A nanobody that binds this site on glutaredoxin must satisfy a chemically mixed surface, where prolines, aliphatic side chains and a tyrosine lie among charged residues and exposed backbone. Covering the nonpolar groups releases water, but burying their polar neighbours is costly unless they receive new partners. Every structure and binding outcome described here was computed, and none was measured.

The target sequence was: MAHVKVYTTPICPYCMQAKTLLKNKGADFEEIGMHDLSPADRQALMQKTNNYRTVPQIFIGDTFVGGFDQLAALEREGKLDAMLAQ

The starting nanobody was: EVQLLESGGGEVQPGGSLRLSCAASGFTDITVEMSWYRQAPGKQREWVSVIGRTGKMFYAESVKGRFTISRDNAKNTLYLQMSSLRAEDTAVYYCVREVIKLIGLRVILRDYWGQGTLVTVKP

Predicted structure:
């Protein structure tokens, strides 16, 4: 199973929806608060996401998926299970 | 709506100390982190220190052990205690707040910057 990371903030409705979707798929995920990142980790995240400015920011393994919209689209397209199983 | 006002800058001898303050007003959004940046004449702006929402503190190597970031949530004020000041610490120091902006159900991170306060360490 791929390691899933969800970067969040304290108030984030779409973060809640993303976590619910992942839980419903039986996926374990690591929730990482943007407020808990070191400056170095924050800079690395910005490079990996090409300065993605919204939350959640979701990784499945090394792949940056995007936010909730992108995660939900993968599920609607039937692609999410395969990505989680890698 | 959010205003950040730095104070406490000035001239100081090498080895001296200053305490910078940053008062916030008009603030209604949740703060993710508060930080200090500085810009020396002719140089790029550089990060100095950050305190996160949970109180985790980080420092640039050039100031570690000499500067202390702190905050007073009741006064909505951020501080930078600077000690053992050196000529290379001469710069305009900026207070920065990163906040959450909620637009519908979507969260955007936004930075607010103060006007800066000048710190001059004499040669």
């Amino acid at each position: 199973m791929a390691h899933v990371k969800v970067y969040t903030t304290p108030i984030c409705p779409y973060c809640m929806q993303a976590k619910t979707l992942l839980k419903n798929k039986g996926a374990d995920f690591e929730e990482i608060g943007m407020h808990d990142l070191s400056p170095a980790d924050r800079q690395a995240l910005m490079q990996k996401t090409n300065n993605y400015r919204t939350v959640p920011q979701i990784f499945i393994g090394d792949t940056f998926v995007g936010g909730f919209d992108q995660l939900a689209a993968l599920e609607r397209e039937g692609k999410l299970d395969a990505m989680l199983a890698q | 709506e959010v205003q950040l006002l730095e104070s406490g800058g000035g001239e100081v001898q090498p080895g001296g100390s200053l305490r910078l303050s940053c008062a916030a007003s008009g603030f209604t959004d949740i703060t993710v982190e508060m930080s200090w940046y500085r810009q020396a004449p002719g140089k790029q702006r550089e990060w100095v220190s950050v305190i996160g929402r949970t109180g985790k503190m980080f420092y640039a190597e050039s100031v570690k052990g000499r500067f202390t970031i702190s905050r007073d949530n009741a006064k909505n004020t951020l501080y930078l205690q600077m000690s053992s000041l050196r000529a290379e610490d001469t710069a305009v120091y900026y207070c920065v707040r990163e906040v959450i902006k909620l637009i519908g159900l979507r969260v955007i991170l936004r930075d607010y910057w103060g006007q800066g306060t000048l710190v001059t360490v004499k040669p």

Residues are numbered sequentially along each chain, not by an antibody scheme, and belong to the nanobody unless assigned to the target. Each mutant was made from, and compared with, the best design so far, termed the baseline.

## L109D in CDR3

L109D, applied to the starting nanobody, yielded a looser predicted binder. L109 had formed a backbone-to-backbone hydrogen bond with target R53, whereas the mutant could not be placed reliably. Aspartate retains the same backbone groups, so the cost may have come from bringing a charge into a space suited to leucine.

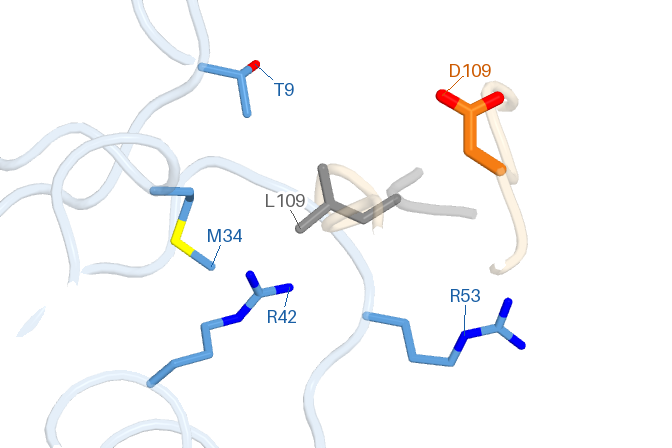
L109D is laid onto the baseline pose near target M34, R42 and R53, with the old side chain gray, the new one orange and target residues blue. Here and below, any dashes link polar atoms that lie close in one sampled model; a bond that most other predictions lack is treated as absent in the text.

## G52D in CDR2

G52D likely made the nanobody a looser binder, according to the prediction. G52 had only grazed target H35, and no dependable complex emerged with aspartate. So light a contact explains little, although the loop may have needed the small size or flexibility of glycine.

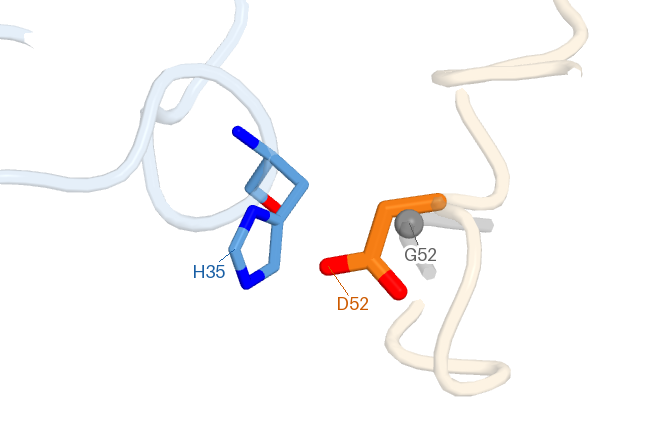
G52D is shown beside target H35.

## R106D in CDR3

In the model, R106D appeared to leave the nanobody worse at binding. R106 had rested against target Y14 and T54 and formed a salt bridge with target D69. The mutant had no well-defined binding mode, plausibly because a short, acidic side chain offered less packing surface and the same charge as target D69.

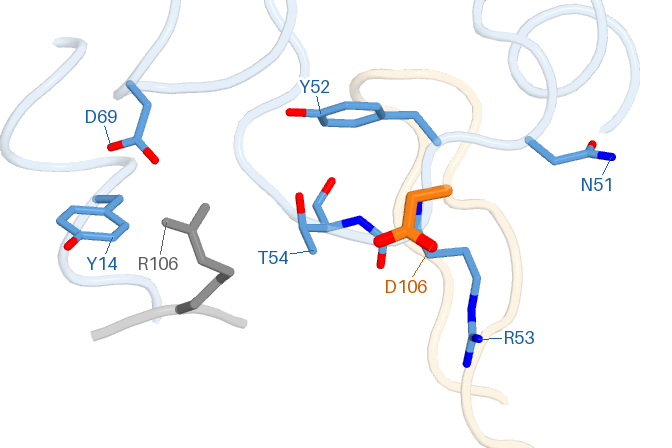
R106D is laid onto the baseline pose near target Y14, T54 and D69.

## L105R in CDR3

The L105R mutant showed reduced predicted binding. Leucine had covered target P13 and Y14, whose rings offer a natural surface for a hydrocarbon side chain. With arginine the placement became uncertain, suggesting that its broad guanidinium group was poorly accommodated.

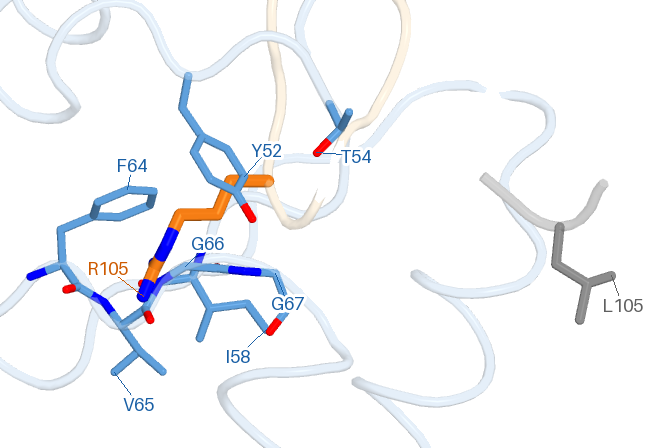
L105R is laid onto the baseline pose, with target Y52, T54 and F64 among the residues drawn.

## R106L in CDR3

With R106L, the nanobody was predicted to bind more loosely. The arginine contacts with target Y14, T54 and D69 gave way to an unresolved arrangement. Leucine cannot form a salt bridge, and the starting interface may have depended on that support.

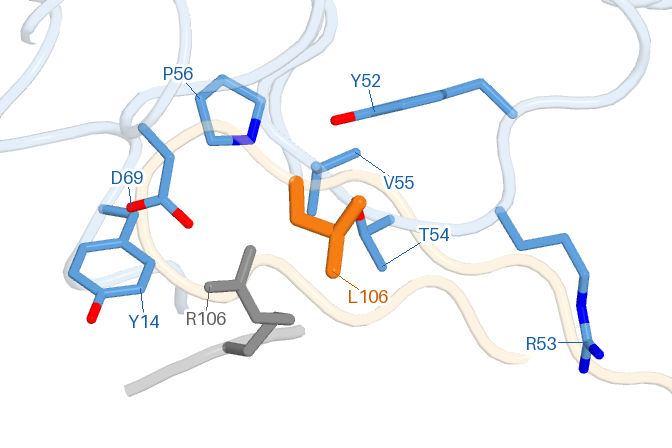
R106L is laid onto the baseline pose near target Y14, T54 and D69.

## L109W in CDR3

L109W made the nanobody bind worse in the calculation. The backbone hydrogen bond to target R53 could no longer be assigned, since no convincing complex was obtained. Hydrophobicity alone was apparently insufficient here, and the indole may have been too large.

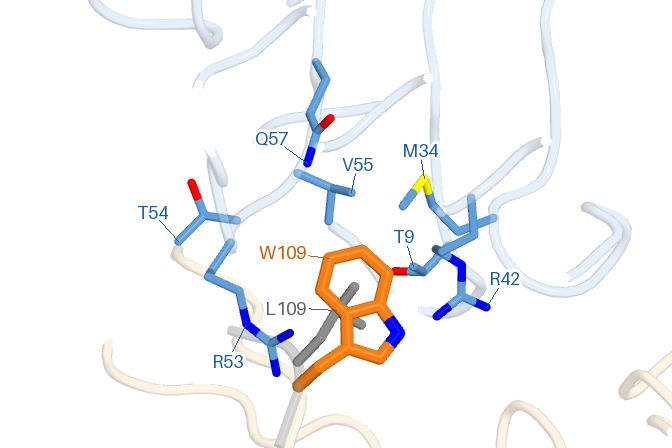
L109W is shown with target M34, R42, R53 and V55.

## F58W in CDR2

F58W yielded a far tighter predicted binder than the starting design. Phenylalanine had lain against target S38 and P39, and tryptophan kept both contacts while extending to target L37. The larger ring probably covered this stretch more completely, proline being a good partner for an aromatic face. This mutant became the baseline.

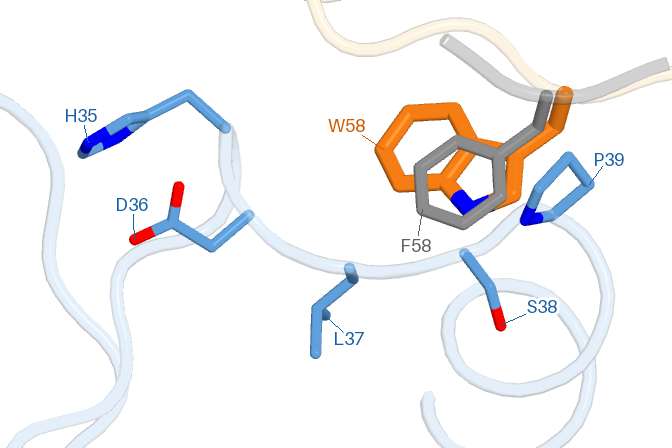
F58W is shown with target L37, S38 and P39.

## E33K in CDR1

E33K likely left predicted binding neither tighter nor looser. E33 had no persistent target contact, whereas lysine donated a hydrogen bond to the backbone of target L37 but also approached the positive charge of target R42. The two effects may have cancelled, and the substitution was not retained.

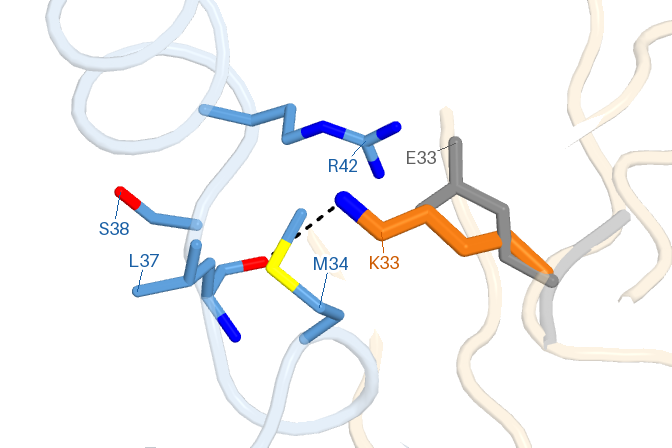
E33K is shown with target L37 and R42.

## L105K in CDR3

In the model, L105K appeared to leave binding no better or worse. Lysine preserved the packing against target P13 and Y14, and L109 gained a contact with target V55. The methylene chain of lysine presumably stood in for leucine, so positive charge as such was tolerated. The baseline kept L105.

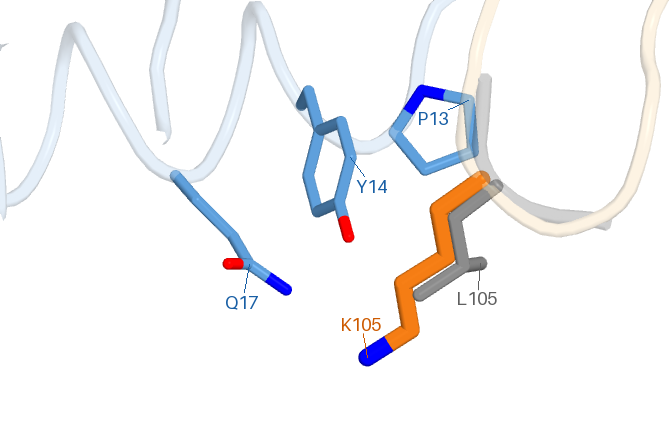
L105K is shown with target P13, Y14 and Q17.

## T54V in CDR2

The T54V mutant showed essentially unchanged predicted binding. Nanobody T54, hydrogen-bonded to target D36 in the starting design, only brushed target H35 and D36 in this baseline. Valine made no lasting contact, suggesting that the hydroxyl had contributed little by this stage. Threonine was kept.

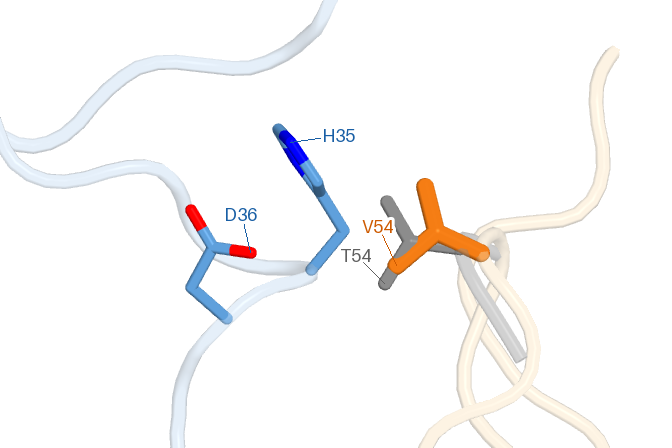
Nanobody T54V is shown with target H35 and D36.

## L109Q in CDR3

With L109Q, the nanobody was predicted to bind far more loosely. The L109 backbone had been hydrogen-bonded to target R53, but the mutant found no credible placement. Together with the aspartate and tryptophan results, this suggested a need for a nonpolar side chain of moderate size.

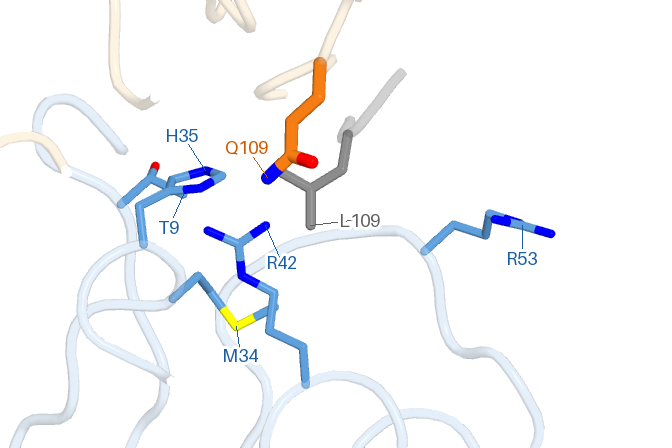
L109Q is shown with target M34, R42 and R53.

## L105R on the F58W baseline

L105R made computed binding far worse on this baseline. The leucine packing against target P13 and Y14 was again replaced by an uncertain complex. Because lysine had been tolerated in the same background, the shape or hydrogen-bonding demands of arginine were a likelier cause than its charge.

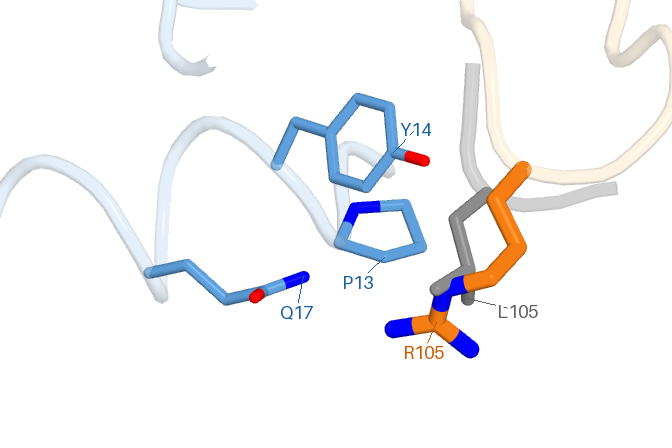
L105R is shown with target P13, Y14 and Q17.

## V107W in CDR3

V107W yielded a looser predicted binder. The backbone hydrogen bond with target V55 survived, but the side chain moved from target C12 and V55 to target I11 and P13. L102 lost its contact with target P13, and L105 lost both target P13 and Y14. A new salt bridge from E33 to target R42 and packing of L109 against target M34 did not compensate. The indole appeared to have displaced its own neighbours.

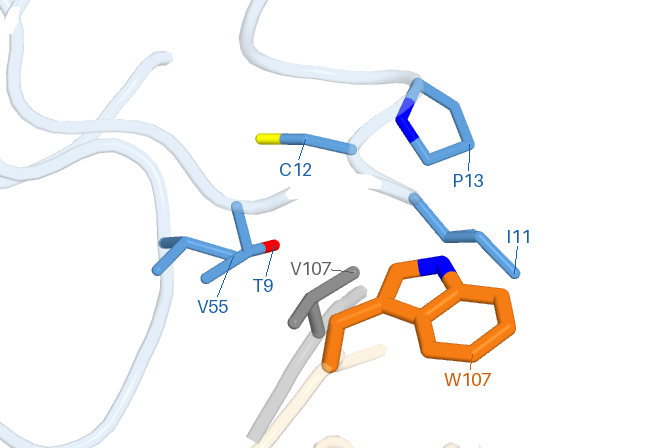
V107W is shown with target I11, C12, P13 and V55.

## R106V in CDR3

R106V likely made the nanobody a far looser binder, as modelled. Where arginine had engaged target Y14, T54 and D69, valine gave no trustworthy arrangement. This short, branched residue could not form the salt bridge and probably lacked the reach to preserve the packing.

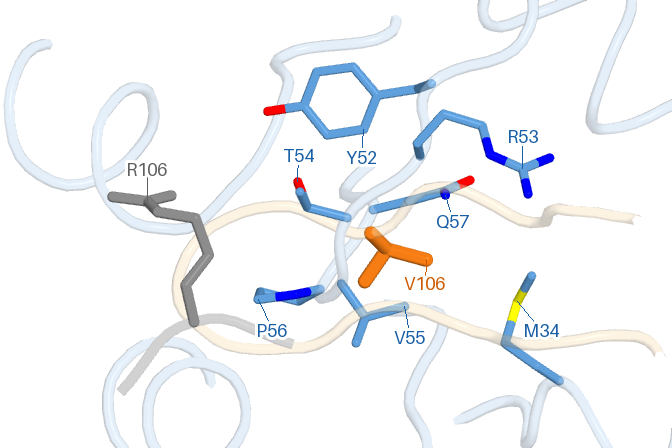
R106V is laid onto the baseline pose near target R53, T54 and V55.

## R110V in CDR3

In the model, R110V appeared to leave the nanobody better at binding. Both arginine and valine only skimmed target R53, so direct contacts did not explain the gain. Removing a positive charge near that arginine may have eased repulsion, or valine may have favored an extended backbone. F58W+R110V became the baseline.

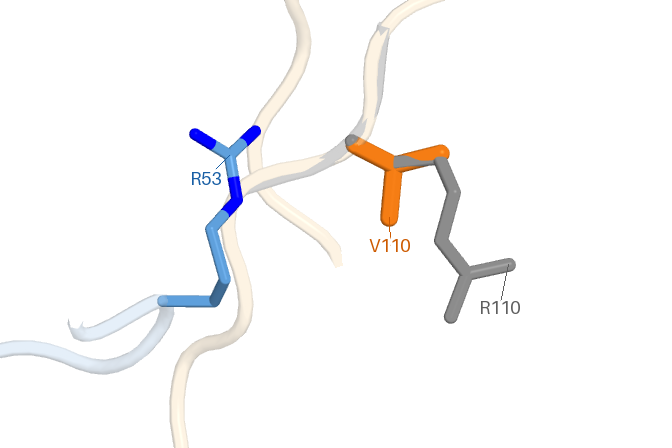
R110V is shown beside target R53.

## V32L in CDR1

The V32L mutant showed improved predicted binding. Valine had contacted target H35, whereas the longer leucine settled against target T9. Elsewhere, L109 gained packing against target R53, and W58 lost a contact with target D36. The benefit may therefore have involved a small resettling of the interface as well as greater reach. V32L was carried forward.

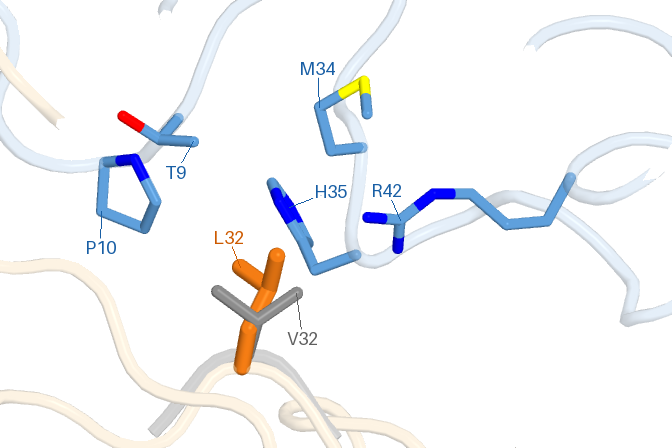
V32L is shown with target T9 and H35.

## E33P in CDR1

With E33P, the nanobody was predicted to bind more loosely. Glutamate had made only glancing contact with target R42, while proline packed against target H35. The added contact did not explain the decline. Since lysine had been tolerated earlier, the rigid backbone and missing amide hydrogen of proline were likelier causes than the loss of negative charge.

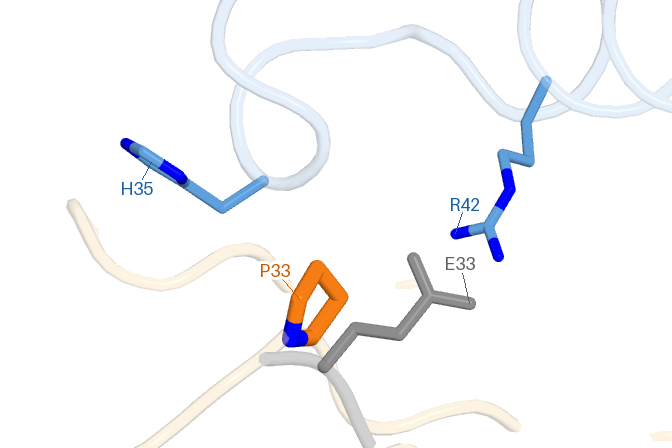
E33P is shown with target H35 and R42.

## R106L on the V32L+F58W+R110V baseline

R106L made no appreciable difference to predicted binding on this baseline. Leucine maintained the packing against target Y14 and T54 without the salt bridge to target D69. The same substitution had harmed the starting design, so the improved interface may have made the ion pair dispensable. Arginine was kept.

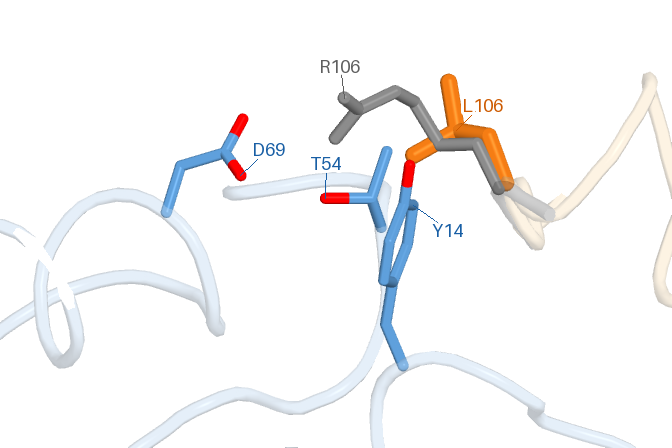
R106L is shown with target Y14, T54 and D69.

## Requirements of the site

The best design was V32L+F58W+R110V, which was predicted to bind far better than the starting nanobody.

Its sequence was: EVQLLESGGGEVQPGGSLRLSCAASGFTDITLEMSWYRQAPGKQREWVSVIGRTGKMWYAESVKGRFTISRDNAKNTLYLQMSSLRAEDTAVYYCVREVIKLIGLRVILVDYWGQGTLVTVKP

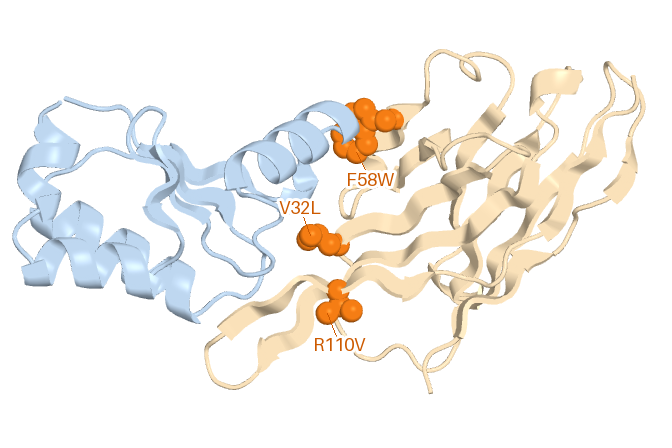
The final complex is shown with the target in pale blue, the nanobody in pale orange and the side chains that differ from the start as orange spheres.

CDR3 carried much of the modelled interface. V107 and L109 paired their backbones with target V55 and R53, while I100, L102, L105 and R106 together covered target T9, P13, Y14 and T54. Salt bridges joined E98 to target R42 and R53, D111 to target R53, and R106 to target D69. Outside this loop, I30 and L32 met target I11 and T9, nanobody R53 met target H35, and W47, V50 and W58 gathered around target P39.

The predictions favored nonpolar side chains sized to their surroundings: tryptophan at nanobody position 58, leucine at 32 and 109, and compact valine at 107, along with valine rather than arginine at 110. Position 105 accepted leucine or lysine. Position 106 was served most reliably by arginine, with leucine matching it only in the improved background. The predictions disfavored tryptophan at 107 or 109, aspartate at 52, 106 or 109, glutamine at 109, arginine at 105, valine at 106 and proline at 33.